Client: The target is the CRISPR type III-B/RAMP module-associated protein Cmr5.

Target sequence: MEILDMKCAEYGNKIVEEIGNASEKNKIESMITKALGVLQEDGVYAFALYTKSKSGDGGVEKITARVVHDKACKLLKDDKIELLPGSCNSFLDDLRSHLANDVDKLFLAKELLERTLVYARYHAKALNSVSHSGGV

Starting minibinder: MTKKRRQAFIEEQFNDFQRYADENFPNNKVIQKFLKDHRDDLDKEDDIDKFEDFVDELFEVIKEEKKKQ

Folding the sequences together gives this model.
């Protein structure tokens, strides 16, 4: 359990680190909260559909959805998790092929993704205390 | 992205939502009618923001139908 929780914290950080936009952190938090709501109420596949459909590059909400979608897939493929295979097609295809008929794996995937999104939301909240440096 | 690529993206995503609804709510007439009606409205649609609004509405419909259990 400790190693799984550490991975959820790691990917939660990676989500926000990749987005990195403190000036619009409320939009980051809002999208993560919406995605978490879909995950909790409708399950992993619906969550993947929702985040994919919201994905894009034209603004912080679309970027957040894309990064959440991508990092969720990578979490489930992580060597310490292995709920999805490392080779691949899209997150949606992998969920249909490998998890759709495995209730125990779906339950674990849902729990791990929920923790990851909770961690990501805490990291997004902290963005206002970290200024962007122009030195790199 | 071109108009044709945006249309293909919307069509592909809509078909995935229809498949999700068919698997999870095959006998829910409200959800199925919602999808049927919006398929006509979104045919050849290329406005991504309009499609995103549809996705929000779909999940609200699903939420309301689940409350009727």
């Amino acid at each position: 359990m400790e190693i799984l929780d550490m991975k959820c914290a790691e990917y939660g950080n990676k989500i926000v680190e990749e987005i990195g936009n403190a000036s619009e952190k409320n939009k980051i938090e809002s999208m993560i909260t919406k995605a978490l709501g879909v995950l909790q109420e409708d399950g992993v596949y619906a969550f993947a559909l929702y985040t994919k459909s919201k994905s894009g590059d034209g603004g912080v909400e679309k970027i957040t959805a894309r990064v959440v979608h991508d990092k969720a897939c990578k979490l489930l493929k992580d060597d310490k998790i292995e709920l999805l295979p490392g080779s691949c097609n899209s997150f949606l295809d992998d969920l249909r092929s490998h998890l759709a008929n495995d209730v125990d794996k779906l339950f674990l995937a849902k729990e791990l993704l929920e923790r990851t999104l909770v961690y990501a939301r805490y990291h997004a909240k902290a963005l206002n205390s970290v200024s962007h440096s122009g030195g790199v | 992205m071109t108009k044709k690529r945006r249309q293909a993206f919307i069509e592909e995503q809509f078909n995935d939502f229809q498949r999700y609804a068919d698997e999870n709510f095959p006998n829910n007439k409200v959800i199925q009618k919602f999808l049927k009606d919006h398929r006509d409205d979104l045919d050849k649609e290329d406005d991504i923001d309009k499609f995103e609004d549809f996705v929000d509405e779909l999940f609200e419909v699903i939420k309301e139908e689940k409350k009727k259990q």

Consultant: All structures and binding effects discussed here are predictions, not measurements.

Client: What does D16E+H38R do to the binder?

Consultant: It is expected to enhance affinity greatly, and becomes the parent sequence. Like D16, E16 in helix 1 rests against target L49 and forms a salt bridge with target R96, but the longer side chain also hydrogen-bonds to target Y45. Position 38 makes no lasting target contact either way. That suggests E16 matters more, though neither swap is tested alone.

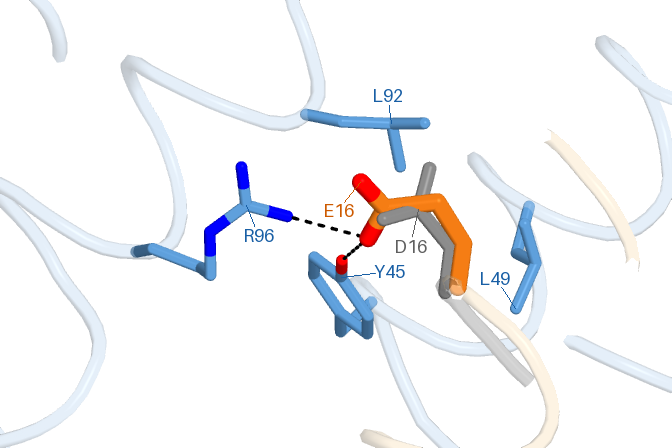
D16E beside target Y45, L49 and R96, with the old side chain gray, the new one orange and target residues blue. The close-ups each come from a single predicted structure, whose polar contacts are dashed; the discussion ignores those that don't recur across predictions.

Client: What about K66H?

Consultant: This mutant ranks far worse. K66 in helix 3 hydrogen-bonds to the backbone of target E41 and pairs with the charge of target D42. Histidine manages only a hydrogen bond to D42, probably because it is shorter and mostly uncharged.

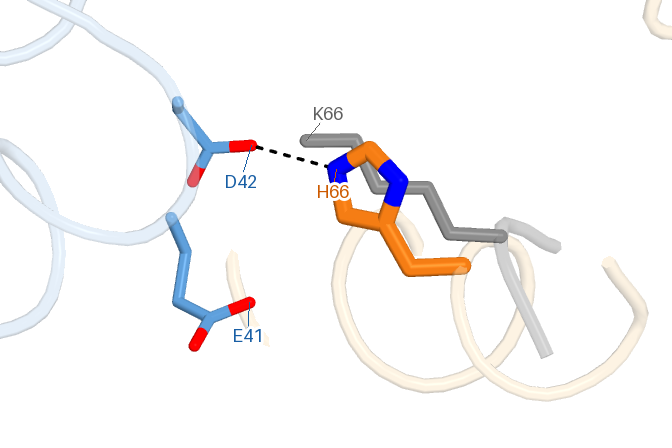
K66H with target E41 and D42.

Client: And R19W+K66H?

Consultant: It is predicted to be strongly deleterious. W19 removes a positive charge near target R96 and lies against target Y45 and R96, but H66 hardly reaches target E41 and D42. Whatever tryptophan offers, it apparently cannot make up for the missing lysine.

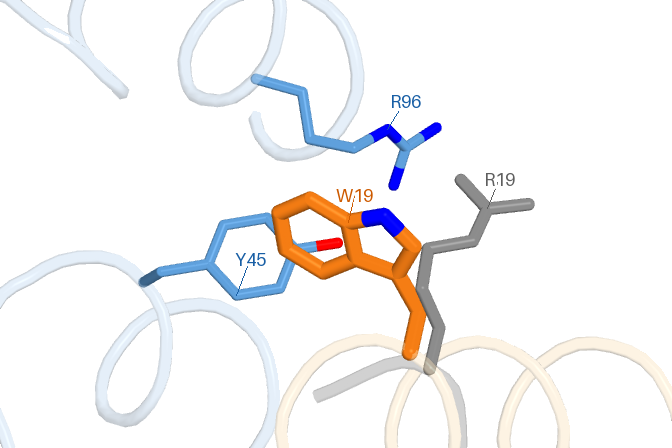
R19W with target Y45 and R96.

Client: How does E16V fare?

Consultant: By the model, it is far less likely to bind. No reliable placement emerges, so the new contacts are unknown. Valine cannot reproduce glutamate's hydrogen bond to target Y45 or salt bridge to target R96, which may be the cause.

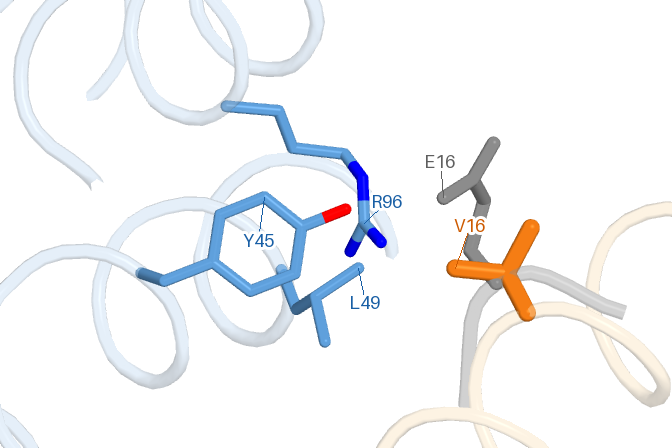
E16V with target Y45, L49 and R96.

Client: What happens with F51W?

Consultant: It is expected to hurt. F51 only grazes target S53, whereas tryptophan presses against it and hydrogen-bonds to its backbone. Other binder residues gain contacts too, so the contacts do not explain the decline.

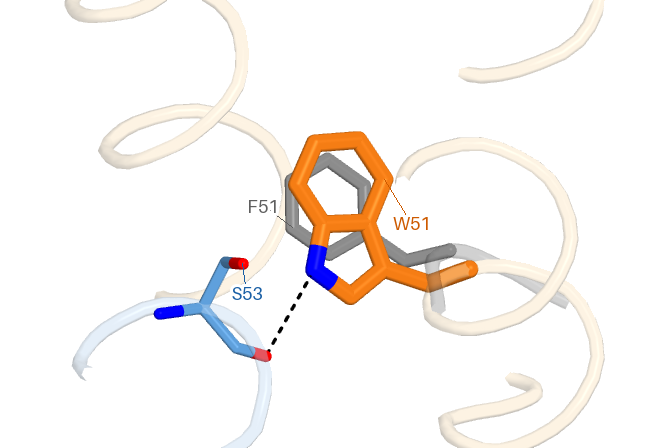
F51W with target S53.

Client: And F17L?

Consultant: This mutant ranks better and becomes the parent sequence. Leucine keeps the contact with target L49 but gives up target S53, which now hydrogen-bonds to binder Q13. The smaller side chain may make room for that bond. The gain comes even though binder E16 loses touch with target Y45 and L49.

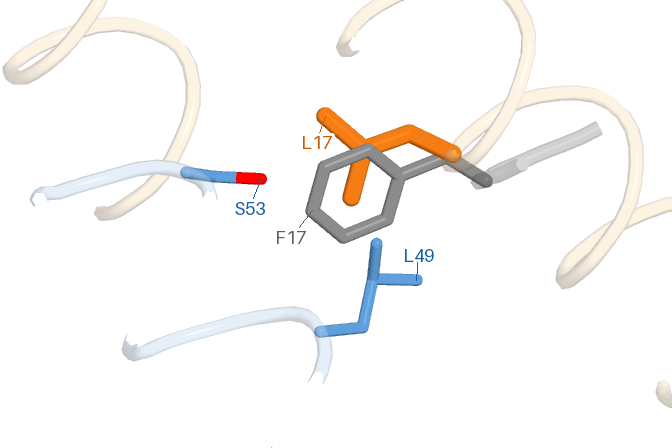
F17L with target L49 and S53.

Client: What does Q13D do?

Consultant: It is expected to reduce affinity sharply. Aspartate gains a salt bridge to target K52 but loses glutamine's hydrogen bond and packing with target S53, which binder F9 and F51 also leave. The fit around S53 seems worth more than the new charge pair.

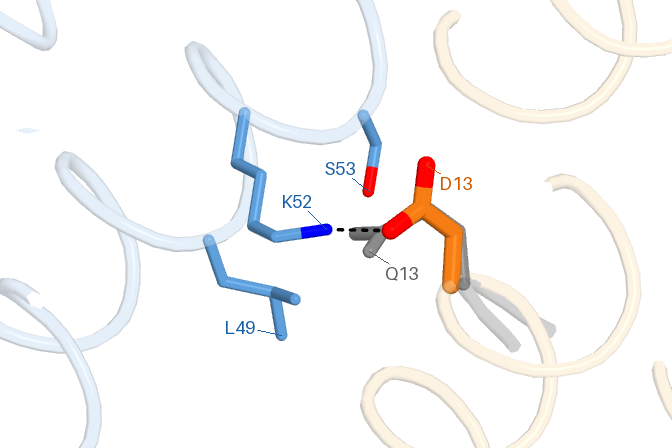
Q13D with target L49, K52 and S53.

Client: How about F51H+F59I?

Consultant: The pair ranks far worse, and the model cannot settle on a bound arrangement. In the parent sequence, F51 touches target S53 and F59 sits against target V38 and Y50. Losing those phenyl rings plausibly weakens packing, but the blame cannot be divided.

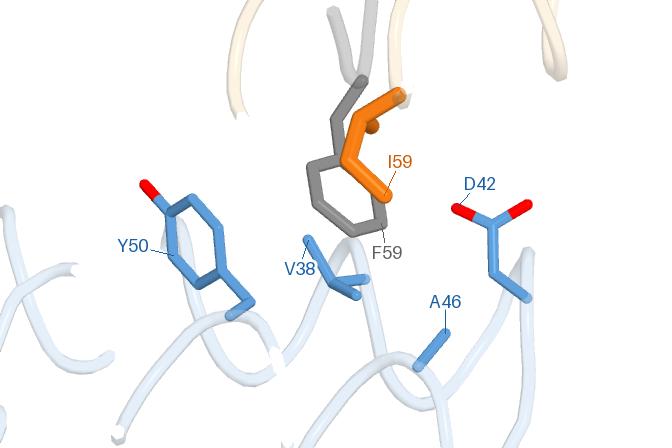
F59I with target V38, A46 and Y50.

Client: And E52S?

Consultant: That swap is predicted to be beneficial and joins the parent sequence. E52 forms a salt bridge with target K62 but also sits near the negative target E61. Serine gives up both and hydrogen-bonds with target K54, including through the backbone. Less repulsion and a closer polar fit probably outweigh the lost bridge.

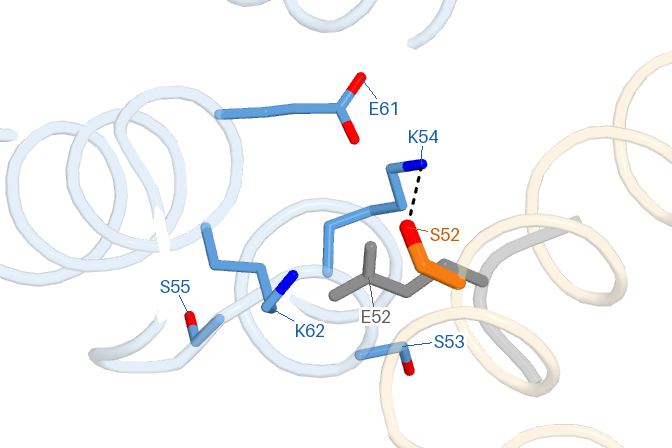
E52S with target K54, E61 and K62.

Client: What comes of F9Q?

Consultant: The model makes it less likely to bind. F9 lies across target K52 and S53, while glutamine merely brushes target S55 in a loop. The ring likely supplies a packing surface that the polar side chain lacks.

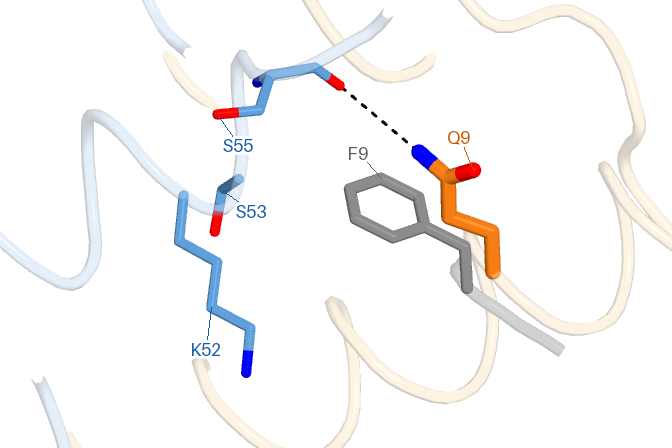
F9Q with target K52, S53 and S55.

Client: And R19V?

Consultant: It is predicted to be neutral, so the parent sequence keeps R19. Arginine leans on target R96 despite their like charges, and valine makes no consistent contact. Lost packing and relieved repulsion may cancel.

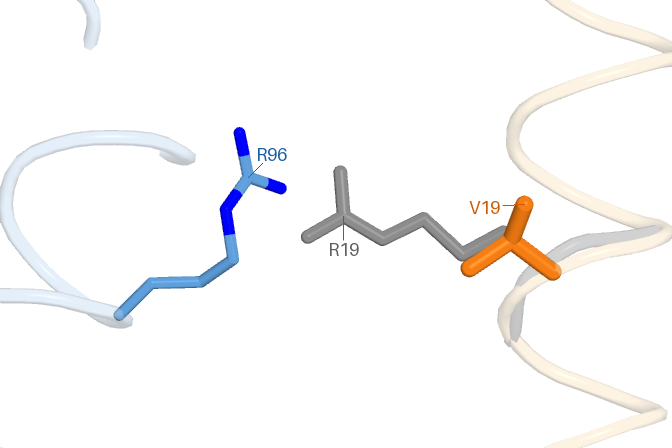
R19V with target R96.

Client: How does D56N compare?

Consultant: It is expected to hurt badly, and yields no trustworthy complex. D56 forms salt bridges with target K34 and K54 and a hydrogen bond with target Y50. Asparagine is nearly the same size but neutral, which points to the negative charge as the important feature.

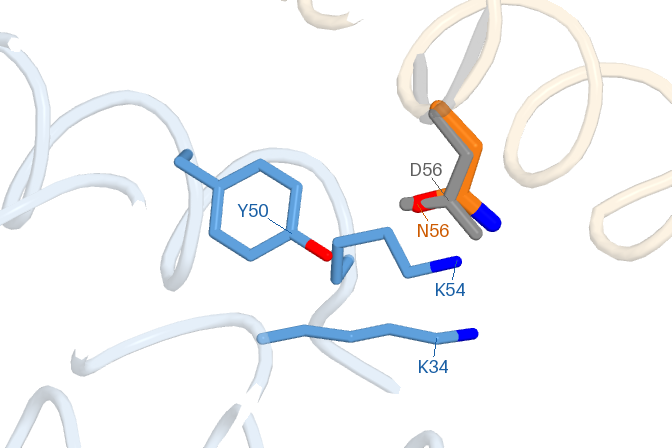
D56N, overlaid on the parent sequence's pose, with target K34, Y50 and K54.

Client: What about Y20F+F51T?

Consultant: A large reduction in affinity is expected. Without the hydroxyl, F20 still meets target A46 and L49 but no longer Y45. T51 loses target S53, and binder F9 lets go of target K52 and S53. Either swap, or both, could be responsible.

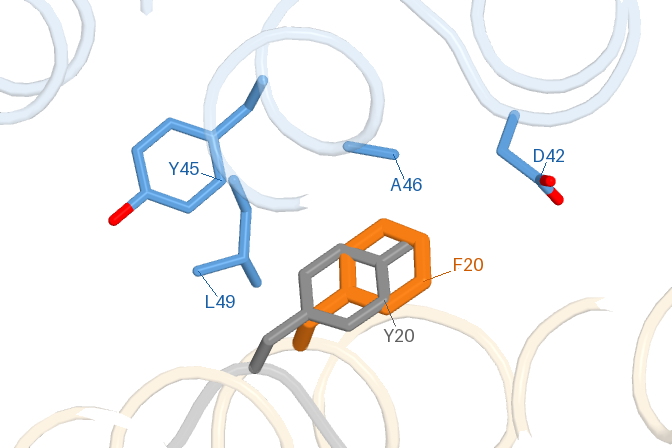
Y20F with target Y45, A46 and L49.

Client: And R19D+I62K?

Consultant: This mutant is far less likely to bind, by the model, which cannot place it with confidence. R19 adjoins target R96 and I62 just reaches target D42, so both new charges look complementary on paper. Those contacts leave the result unexplained.

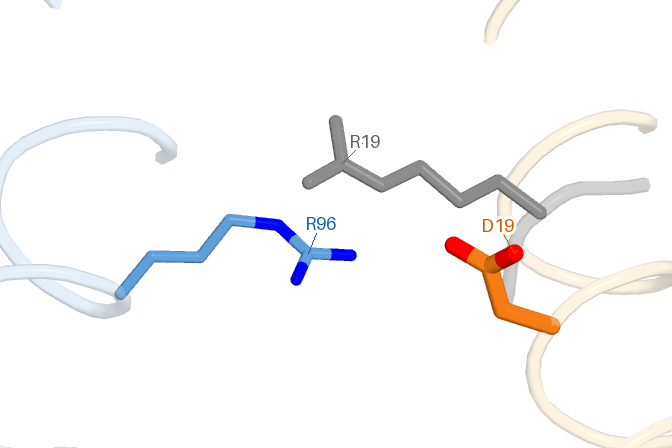
R19D, overlaid on the parent sequence's pose, with target R96.

Client: Where does Q13V land?

Consultant: It ranks worse. Valine nestles against target K52 and S53, but its side chain cannot hydrogen-bond to S53, and binder F9 and F51 lose that residue too. As with aspartate, the missing glutamine bond is a likely cost.

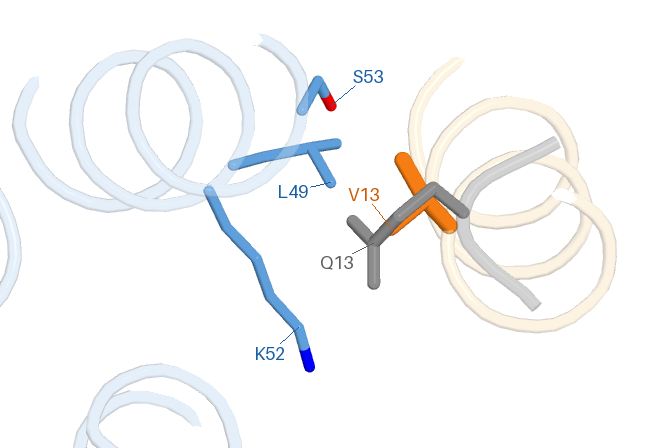
Q13V with target L49, K52 and S53.

Client: What about F9S+Q13M?

Consultant: Together they are predicted to be deleterious. S9 loses the ring's contacts with target K52 and S53. M13 touches both, but without glutamine's hydrogen bond. This agrees with the single swaps at these positions, though each one's share is unknown.

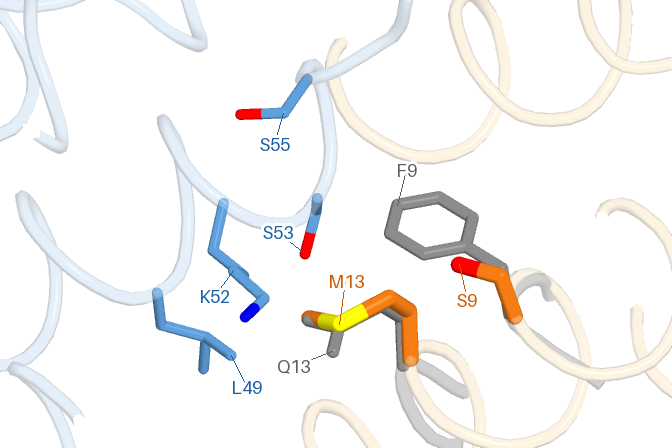
F9S+Q13M with target K52, S53 and S55.

Client: And I48L+F59K?

Consultant: It is expected to reduce affinity greatly, with no dependable bound structure. In the parent sequence, I48 rests on target K62, and F59 on target V38 and Y50. Putting a charge on the largely nonpolar V38 and Y50 patch is the likelier problem, although I48L may contribute.

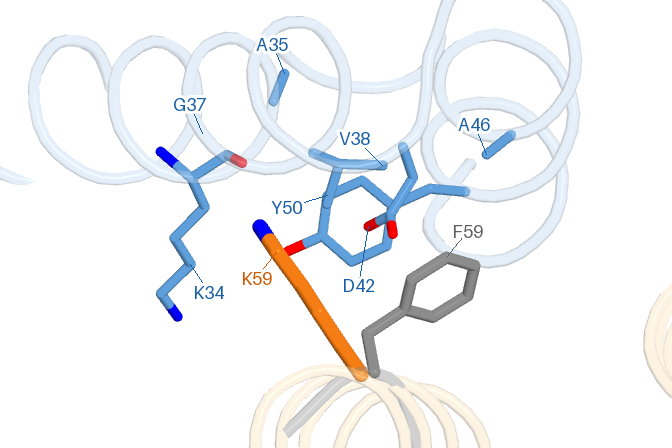
F59K, overlaid on the parent sequence's pose, with target K34, V38 and Y50.

Client: Which design ranks best overall?

Consultant: The one carrying D16E+F17L+H38R+E52S. It ranks far better than the start, and its interface is predicted with confidence.

Final sequence: MTKKRRQAFIEEQFNELQRYADENFPNNKVIQKFLKDRRDDLDKEDDIDKFSDFVDELFEVIKEEKKKQ

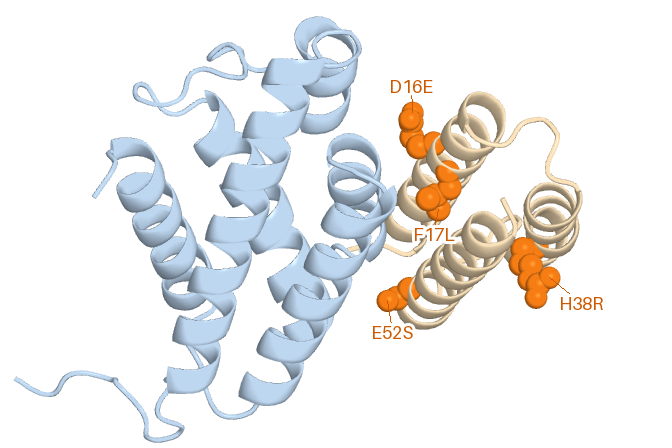
The whole final complex, with the target pale blue, the binder pale orange and the side chains that differ from the start as orange spheres.

Client: So what does this target want from a binder?

Consultant: On binder helix 1, the predictions favor an aromatic F9 against target K52 and S53, a hydrogen-bonding Q13 at S53, and leucine over phenylalanine at 17, against target L49. Binder Y20 covers target Y45, A46 and L49, though it is never changed alone. Glutamate is favored over valine at 16, although its early contacts do not persist in the final model. Position 19 tolerates valine.

On helix 3, they favor a small polar S52 by target K54, a negative D56 between target K34 and K54, and a long, positive K66 reaching target E41 and D42. A large hydrophobic F59 over target V38 and Y50 also looks important, on the evidence of paired swaps only.

The predictions argue against neutralizing binder D56 or K66, enlarging F51 to tryptophan, or trading the packing and hydrogen bond at target S53 for an extra salt bridge.